Reviewing a nanobody interface on an LLM class flavin-dependent oxidoreductase

One phenylalanine stands out at this site: it is the only aromatic side chain among the target residues there, and it sits on a strand beside two helices that offer mostly small, polar and charged groups. The target is an LLM class flavin-dependent oxidoreductase from Actinomycetes, possibly a single domain of it. The binder is a nanobody of 112 residues. Every structure and every outcome below is computed; none has been measured at the bench.

Target sequence: MTPGTVLDAVRAYREAFRPSEVLSEPYVLVSADVVVAADDETARRLASPYGRWVLSIRSGHGAIPFPSPDEAAAHRWTDQERELVADRVSTQFAGVPEAVAEKLGALRRATDADELLITTITHRHADRVRSYELLARAWEKQDW

Starting nanobody: EVQLVESGGGLVQAGGSLRLSCVASGITVKLSLLAWYRQPPGNERDWVATIWGSLIKYADSVKGRFTVSRDNAKNTLYLQMNSLEPEDTATYYCWDLKSDIWGQGTLVTVSS

Computed backbone of the complex, before any changes:
């Protein structure tokens, strides 16, 4: 299954919304895929397989396991393949905790989101857990 | 390398109009979350407008007067500023969320 983009889901909800006695405005939920690490180089490396993984989903053969950075780097990209995944790759955020938290704050403002849903996928589970831990600390320090 | 270059600033009388341009390289304007900010003299940088796909959002102080748009073929972001007021005097910057890169800025001065 290929999920619609976060942007498409936000648009569709806002355009279909009708006020009710319970809600006077639409509730906006935006999801973001992020990878957080202690330094930018590590974050970029951990995030680097994302395009290859999205490509597997959209090629119709079912999702592969999320590759290691080295496995993903072995793939030779065509321009068509780059275009096929560009929307997802362009909306992934990777970096140090404070930088990612600031970008998510800006994303919330730019979309007028009521809620952000944060997802992370990495090759190793420990890196995924670490990413969530680092982000959670930085987010608690944010003033909305 | 991401690079953003603003142009189009200048001196204009109150009530006038200007169009600012931000030419981008190293990113694709169509796919990017881009924003305009402005820094009035002696003050902090204030958010003005954001564009991301078909989503466009404006600060309350500029709604109805400013319009953001882009030309994907020229990889350029625009800010059309109408009904300018002296309070709009500032250096205007474009900004790319993902790279966190700013342009050099273009000065807009609105005289009464």
């Amino acid at each position: 299954m290929t999920p619609g983009t976060v942007l498409d889901a936000v648009r569709a909800y806002r355009e279909a919304f009708r006020p009710s006695e319970v809600l006077s405005e639409p509730y906006v939920l935006v999801s973001a895929d992020v990878v957080v690490a202690a330094d930018d180089e590590t974050a970029r490396r951990l995030a680097s397989p994302y395009g290859r993984w999205v490509l597997s989903i959209r090629s119709g053969h079912g999702a592969i396991p999320f590759p290691s950075p080295d496995e993903a780097a072995a793939h030779r990209w065509t321009d068509q393949e780059r275009e096929l995944v560009a929307d997802r790759v362009s909306t992934q955020f990777a970096g140090v905790p404070e930088a990612v938290a600031e970008k998510l704050g800006a994303l919330r403002r730019a979309t007028d989101a009521d809620e952000l849903l944060i997802t992370t996928i990495t090759h190793r589970h420990a890196d995924r857990v670490r990413s969530y831990e680092l982000l959670a600390r930085a987010w608690e320090k944010q003033d909305w | 390398e991401v690079q953003l270059v603003e142009s189009g600033g200048g001196l204009v009388q109150a009530g006038g109009s200007l169009r600012l341009s931000c030419v981008a390289s190293g990113i694709t304007v169509k796919l990017s979350l881009l924003a305009w900010y402005r820094q009035p003299p002696g003050n902090e940088r204030d958010w003005v407008a954001t564009i991301w796909g078909s989503l466009i959002k404006y600060a309350d102080s500029v709604k109805g007067r400013f319009t953001v748009s882009r030309d994907n073929a020229k990889n350029t972001l625009y800010l059309q500023m109408n009904s300018l007021e002296p309070e709009d005097t500032a250096t205007y910057y474009c900004w790319d969320l993902k790279s966190d890169i700013w342009g050099q800025g273009t000065l807009v001065t609105v005289s009464s």

Numbering runs sequentially along each chain as shown, not by an antibody scheme. The phenylalanine is the target's Phe93. In the starting model, the binder's Leu97, in CDR3, packs against it and against the target's Lys103. Nearby, the binder's Trp95 rests on the target's Ala106, and its Lys98 bonds to the backbone of Val89. From CDR2, Trp52 and Leu55 cover the target's Leu7 and Thr111, while Thr50 meets Ala110. From CDR1, Leu31 touches Ala86. All substitutions below are in the nanobody, and each round is compared with the running best.

The first round makes two substitutions, L55I in CDR2 and W95G in CDR3. Together they bring a large predicted loss, and the starting design remains the running best. Leu55 had packed on the target's Leu7 and Thr111, and Trp95 on Ala106; with both changed, the model no longer places the binder with confidence, so no new contacts can be read. Glycine has no side chain to cover Ala106, which probably hurts, but the pair leaves the share of each change unknown.

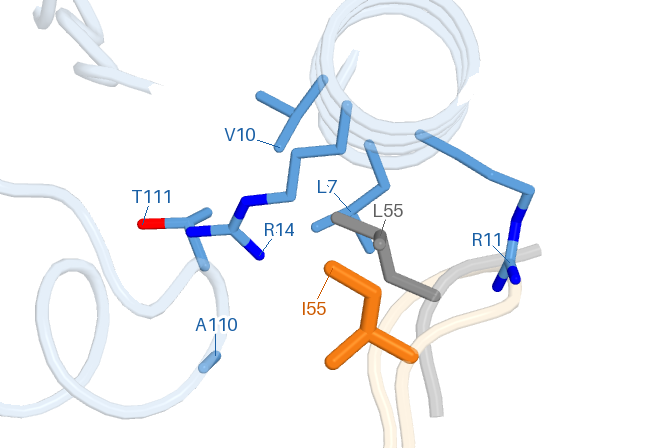
Close-up of L55I, with the old side chain in gray, the new one in orange and target residues including Leu7, Arg11 and Thr111 in blue. In every panel, a dashed line is a polar contact in that particular model; the text counts only contacts that most of the models share.

Round two pairs T50F with L55I, both in CDR2. The calculation disfavors the combination, by a plain margin rather than a large one, and the running best stands. Before the change, Thr50 sits against the target's Ala110 and Leu55 against Leu7 and Thr111. Afterwards the predicted placement is too uncertain to interpret. Phenylalanine is much larger than threonine and may not fit over Ala110, though L55I could equally be responsible.

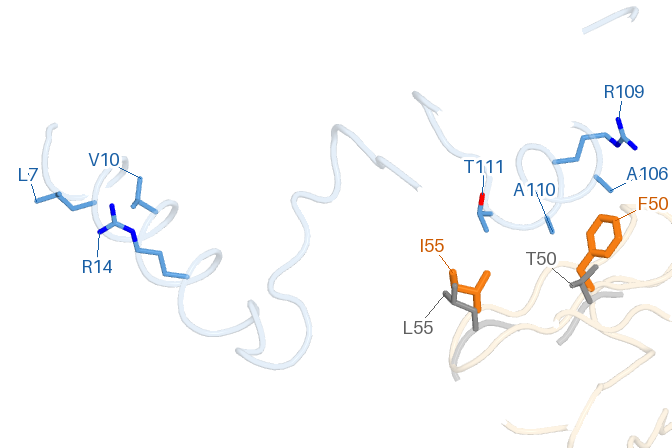
Close-up of T50F and L55I beside the target's Leu7, Ala110 and Thr111.

Next come L31M in CDR1 and G53I in CDR2. This pair is a predicted gain, and both substitutions are carried forward. Met31 keeps the contact with the target's Ala86 and adds Glu83. Position 53, where glycine only grazed Leu7, now packs on Asp87 through isoleucine. Around them, the binder's Lys30 forms a salt bridge with Glu83, Lys57 forms one with Glu25, and Trp52 bonds to Ser90. In exchange, Trp52 leaves Thr111 and Leu97 leaves Lys103. The likeliest reason is simply more side chain against the helix, but the two changes are not separated.

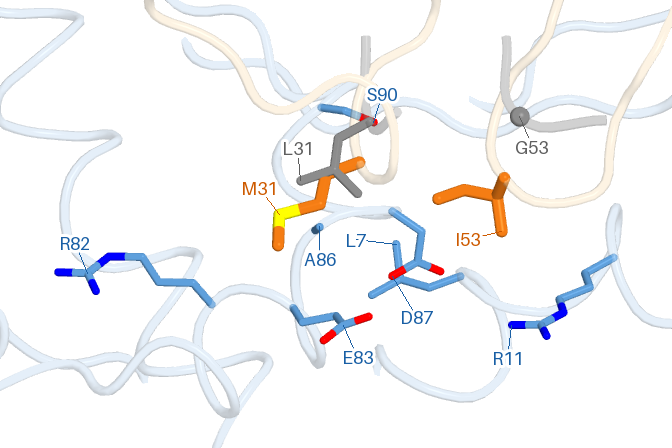
Close-up of L31M and G53I near the target's Glu83, Ala86 and Asp87.

Round four tests a single substitution, S32K, in CDR1. It is strongly disfavored by the calculation, so the running best is unchanged. Ser32 makes only light contact with the target's Ser90. With lysine there, the complex loses its confident placement. Since nothing else changes, the predicted loss belongs to this residue. A long, charged side chain is probably hard to accommodate where a small one had been skimming the surface.

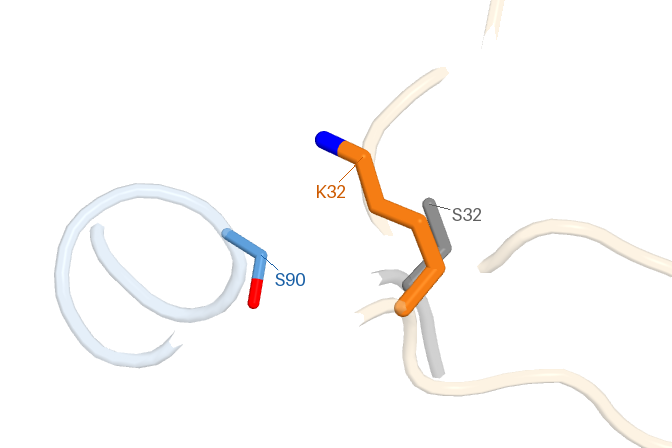
Close-up of S32K facing the target's Ser90.

T50K in CDR2 and L97V in CDR3 are introduced together in round five. The result is a large predicted loss, and neither is kept. In the running best, the side chain of Thr50 bonds to the backbone of the target's Ala110 and also packs on that residue, while Leu97 fills in against Phe93, Ala106 and Leu107. The altered design gives no dependable set of contacts to compare. Valine is shorter than leucine and would be expected to reach less of that greasy patch, but T50K may matter as much.

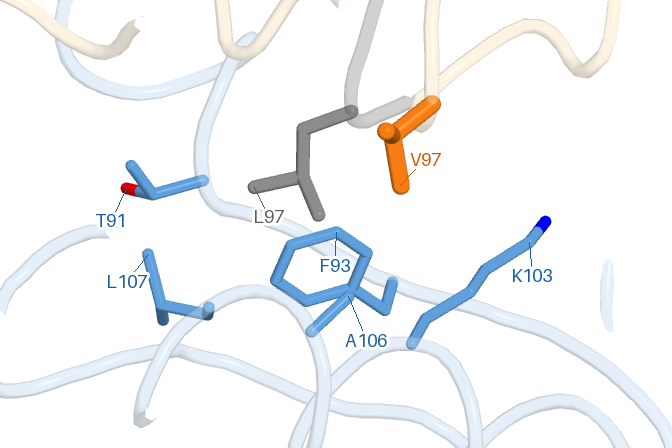
Close-up of L97V among the target's Phe93, Ala106 and Leu107.

Round six changes two CDR1 residues, K30H and L33Q. The calculation strongly disfavors them as a pair, and the running best holds. Lys30 had been in a salt bridge with the target's Glu83, and Leu33 had lain lightly near Leu107, Ala110 and Thr111. Neither new side chain has a trustworthy position in the model. Histidine is often uncharged near neutral pH, so it is probably a weaker partner for glutamate; how much L33Q adds cannot be told.

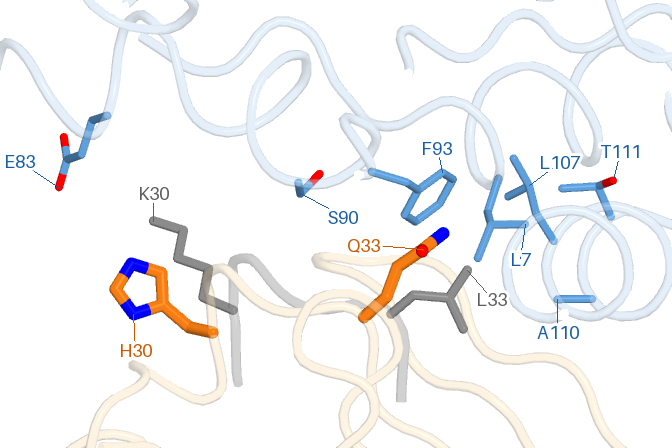
Close-up of K30H and L33Q near the target's Glu83, Leu107 and Ala110.

In round seven the only substitution is L97Y, in CDR3. It brings a large predicted gain and joins the running best. Leucine had packed on the target's Phe93, Ala106 and Leu107. Tyrosine keeps Ala106 and Leu107, gives up Phe93 and takes up Lys103, where its side chain bonds to the target's backbone and its own backbone makes a second hydrogen bond. The salt bridge from the binder's Lys57 to Glu25 disappears. Tyrosine probably suits this spot because it can pack and hydrogen-bond at once, which leucine's side chain cannot.

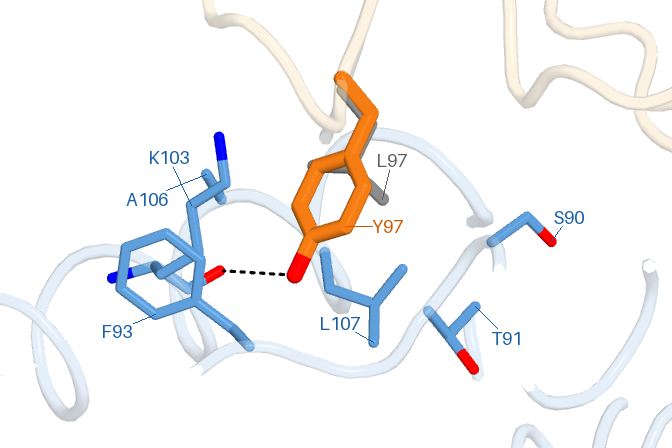
Close-up of L97Y with the target's Phe93, Lys103 and Leu107.

Round eight combines L55N and K57R in CDR2. The pair is a predicted gain, and both residues are carried forward. Leu55 had packed on the target's Thr111; Asn55 holds no lasting contact. Lys57 had paired with Asp112, whereas Arg57 lies against Val28 and Thr111. Elsewhere, Trp52 regains Thr111 but loses Ser90 and Thr91, Ile53 adds Ala86, and Lys98 lets go of Ser90. This exchange of contacts doesn't clearly explain the gain. One possibility is that polar asparagine is more comfortable than leucine where the target offers little grip.

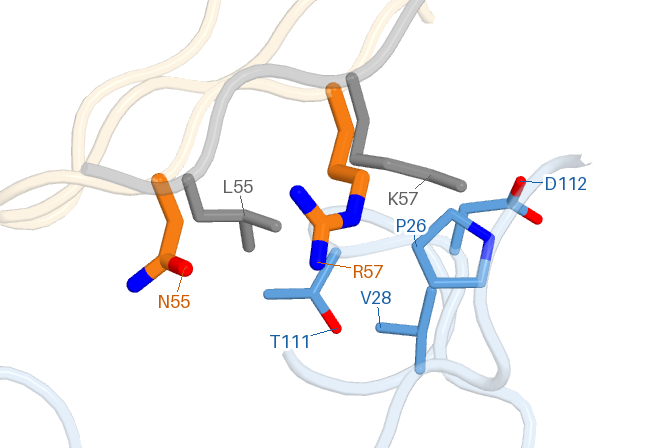
Close-up of L55N and K57R near the target's Val28, Thr111 and Asp112.

M31Y, in CDR1, is the sole substitution of round nine. It is strongly disfavored, and methionine stays. Met31 packs on the target's Arg82, Glu83 and Ala86; Tyr31 keeps the last two but loses Arg82. The binder's Lys30 also stops packing on Glu83, while Lys98 gains a backbone hydrogen bond to Lys103. These shifts look modest beside so large a predicted loss. Tyrosine's rigid ring may simply fit the helix less well than flexible methionine.

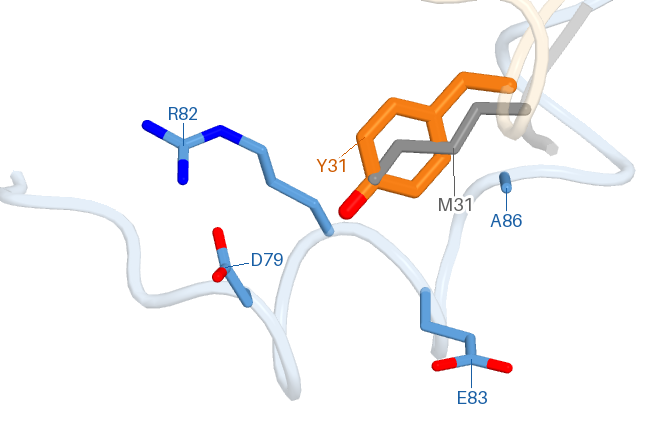
Close-up of M31Y against the target's Arg82, Glu83 and Ala86.

Round ten joins R57K in CDR2 with D100S in CDR3. The calculation disfavors this pair plainly, though not severely, and the running best is kept. Arg57 packs on the target's Val28 and Thr111, while Lys57 only brushes them. Asp100 had been loosely near Lys103, and Ser100 now hydrogen-bonds to it. That new bond evidently does not make up the difference in the model. Lysine's slimmer end probably covers less surface than arginine's, but the effect of each change remains unresolved.

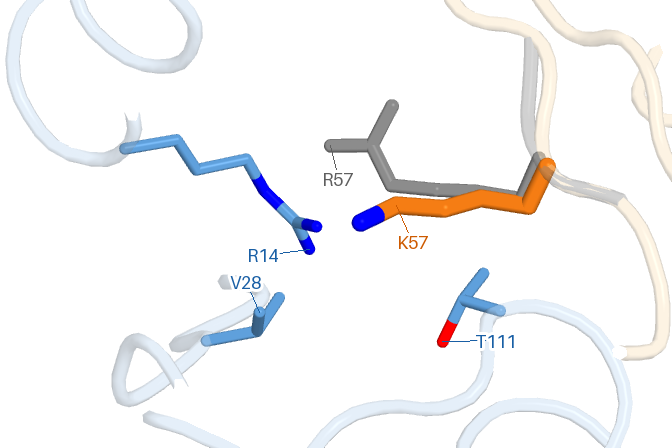
Close-up of R57K beside the target's Val28 and Thr111.

Round eleven brings L33W in CDR1 and T50M in CDR2. Together they are a large predicted loss, so neither enters the running best. Leu33 lies lightly against the target's Ser90, Thr91, Leu107 and Thr111, and Thr50 both packs on Ala110 and bonds to its backbone. The changed complex is not placed reliably. Methionine's side chain has no hydrogen to donate and is longer than threonine's, so the contact at Ala110 is probably compromised, with tryptophan's bulk as a second suspect.

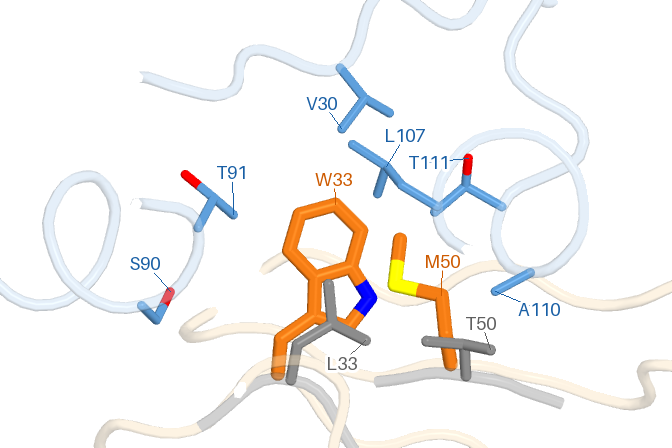
Close-up of L33W and T50M near the target's Leu107, Ala110 and Thr111.

M31V and L33D, both in CDR1, make up round twelve. The calculation strongly disfavors the combination, and the running best is untouched. Met31 had reached the target's Arg82, Glu83 and Ala86, with Leu33 close to Ser90, Thr91, Leu107 and Thr111. No firm interface emerges after the change. A charged aspartate is likely to be a poor neighbor for Leu107, while valine is shorter than methionine; either could contribute.

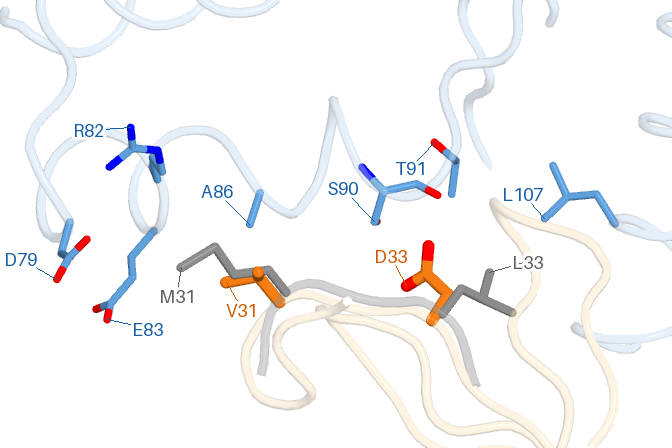
Close-up of M31V and L33D, laid onto the earlier design's pose, near the target's Glu83, Ala86 and Leu107.

Round thirteen replaces two CDR2 residues, I53R and R57V. The outcome is a large predicted loss, and both are dropped. Ile53 packs on the target's Ala86 and Asp87. Arg53 forms a salt bridge with Asp87 but also comes near the target's Arg58, a like charge that probably offsets the benefit. Val57 retains Thr111 and loses Val28. Farther off, the binder's Lys30 loses its salt bridge and packing with Glu83, and Met31 loses Arg82, though Lys98 picks up Ser90. The two substitutions can't be judged apart.

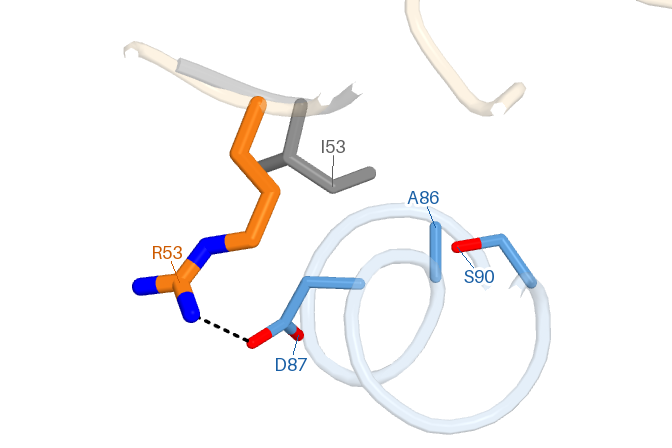
Close-up of I53R with the target's Ala86, Asp87 and Ser90.

In round fourteen, S99L and D100I alter neighboring residues in CDR3. They are strongly disfavored as a pair, and the running best stays. Ser99 has no steady contact with the target, and Asp100 is only loosely near Lys103. The modelled position of the altered loop is not dependable. Isoleucine removes a negative charge beside a positive lysine, a plausible cost, but the contribution of S99L is unknown.

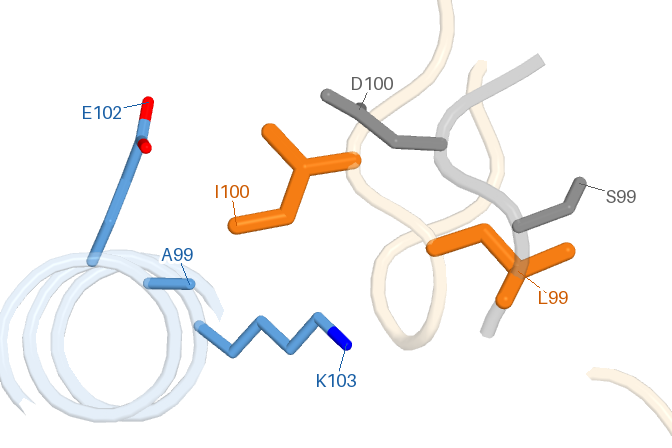
Close-up of S99L and D100I near the target's Glu102 and Lys103.

Round fifteen puts I53Y in CDR2 together with Y97L in CDR3. It is a large predicted loss, and neither is adopted. Tyr53 keeps the target's Ala86 and Asp87 and adds a side-chain hydrogen bond to the backbone of Asp87. Leu97, however, gives up both hydrogen bonds to Lys103 and its packing on Lys103 and Thr91, returning to Phe93 and Ala106 while keeping Leu107. Lys98 gains Ser90, and Lys30 loses its packing on Glu83. Leucine's inability to hydrogen-bond through its side chain probably weighs heavily, in line with L97Y tested alone, but I53Y may also cost something.

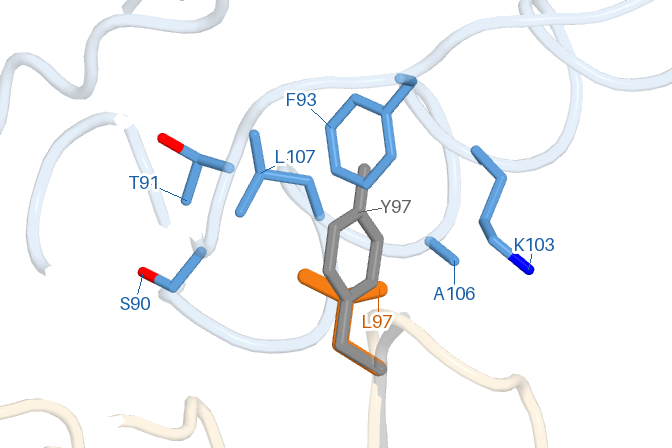
Close-up of Y97L among the target's Phe93, Lys103 and Leu107.

Round sixteen makes one substitution in CDR3, D100W. The calculation strongly disfavors it, and the running best is retained. Asp100 barely meets the target's Lys103, whereas Trp100 packs on Glu102, Lys103 and Ala106. Those added contacts come with losses elsewhere: the binder's Trp47 no longer bonds to the backbone of Ala110, Arg57 leaves Val28, and Trp95 leaves Ala110. A side chain this large probably disturbs its neighbors more than it helps.

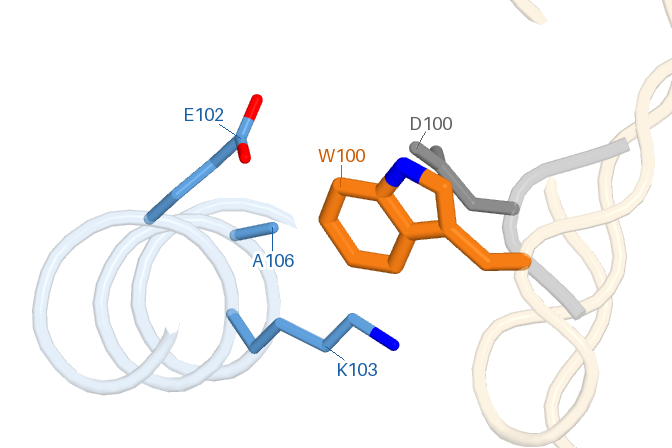
Close-up of D100W against the target's Glu102, Lys103 and Ala106.

The overall best is therefore the design from round eight, which carries L31M, G53I, L55N, K57R and L97Y. It shows a large predicted gain over the starting nanobody, with a confidently modelled interface.

Final nanobody: EVQLVESGGGLVQAGGSLRLSCVASGITVKMSLLAWYRQPPGNERDWVATIWISNIRYADSVKGRFTVSRDNAKNTLYLQMNSLEPEDTATYYCWDYKSDIWGQGTLVTVSS

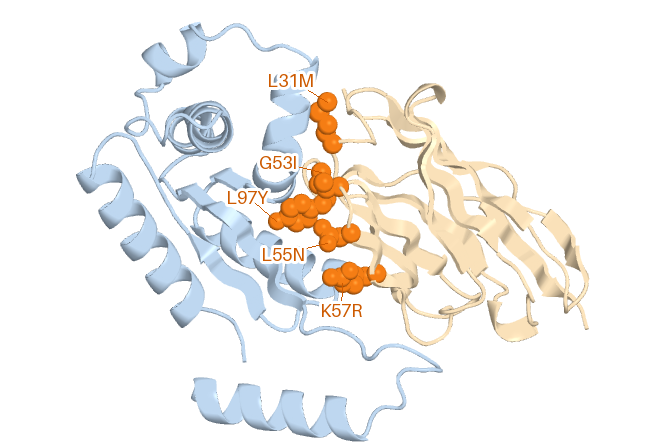
The whole final complex, with the target in pale blue, the binder in pale orange and the side chains that differ from the start as orange spheres.

What this target wants, as far as the predictions show, is a CDR3 that hydrogen-bonds as well as packs. Position 97 is the clearest case: tyrosine, tested alone, is favored over leucine, and it works through Lys103 rather than Phe93. Position 100 is best left as aspartate; tryptophan fails alone, and serine and isoleucine fail in pairs. Trp95 covers Ala106 and Ala110 and seems worth keeping, though its only replacement was tested in company.

In CDR1, the predictions favor a flexible, greasy methionine at 31 over tyrosine, with valine less certain, and a lysine at 30 to pair with Glu83. Ser32 should not become lysine. Leu33 is best kept, since polar, charged and bulky replacements all sit in losing pairs.

In CDR2, a compact threonine at 50 suits Ala110, and larger side chains there always accompany a predicted loss. Isoleucine at 53 and arginine at 57 belong to favored pairs, as does asparagine at 55, where packing appears dispensable. The broader caution is that an added contact, even a salt bridge or a large aromatic surface, is no promise of a better prediction if the surrounding contacts give way.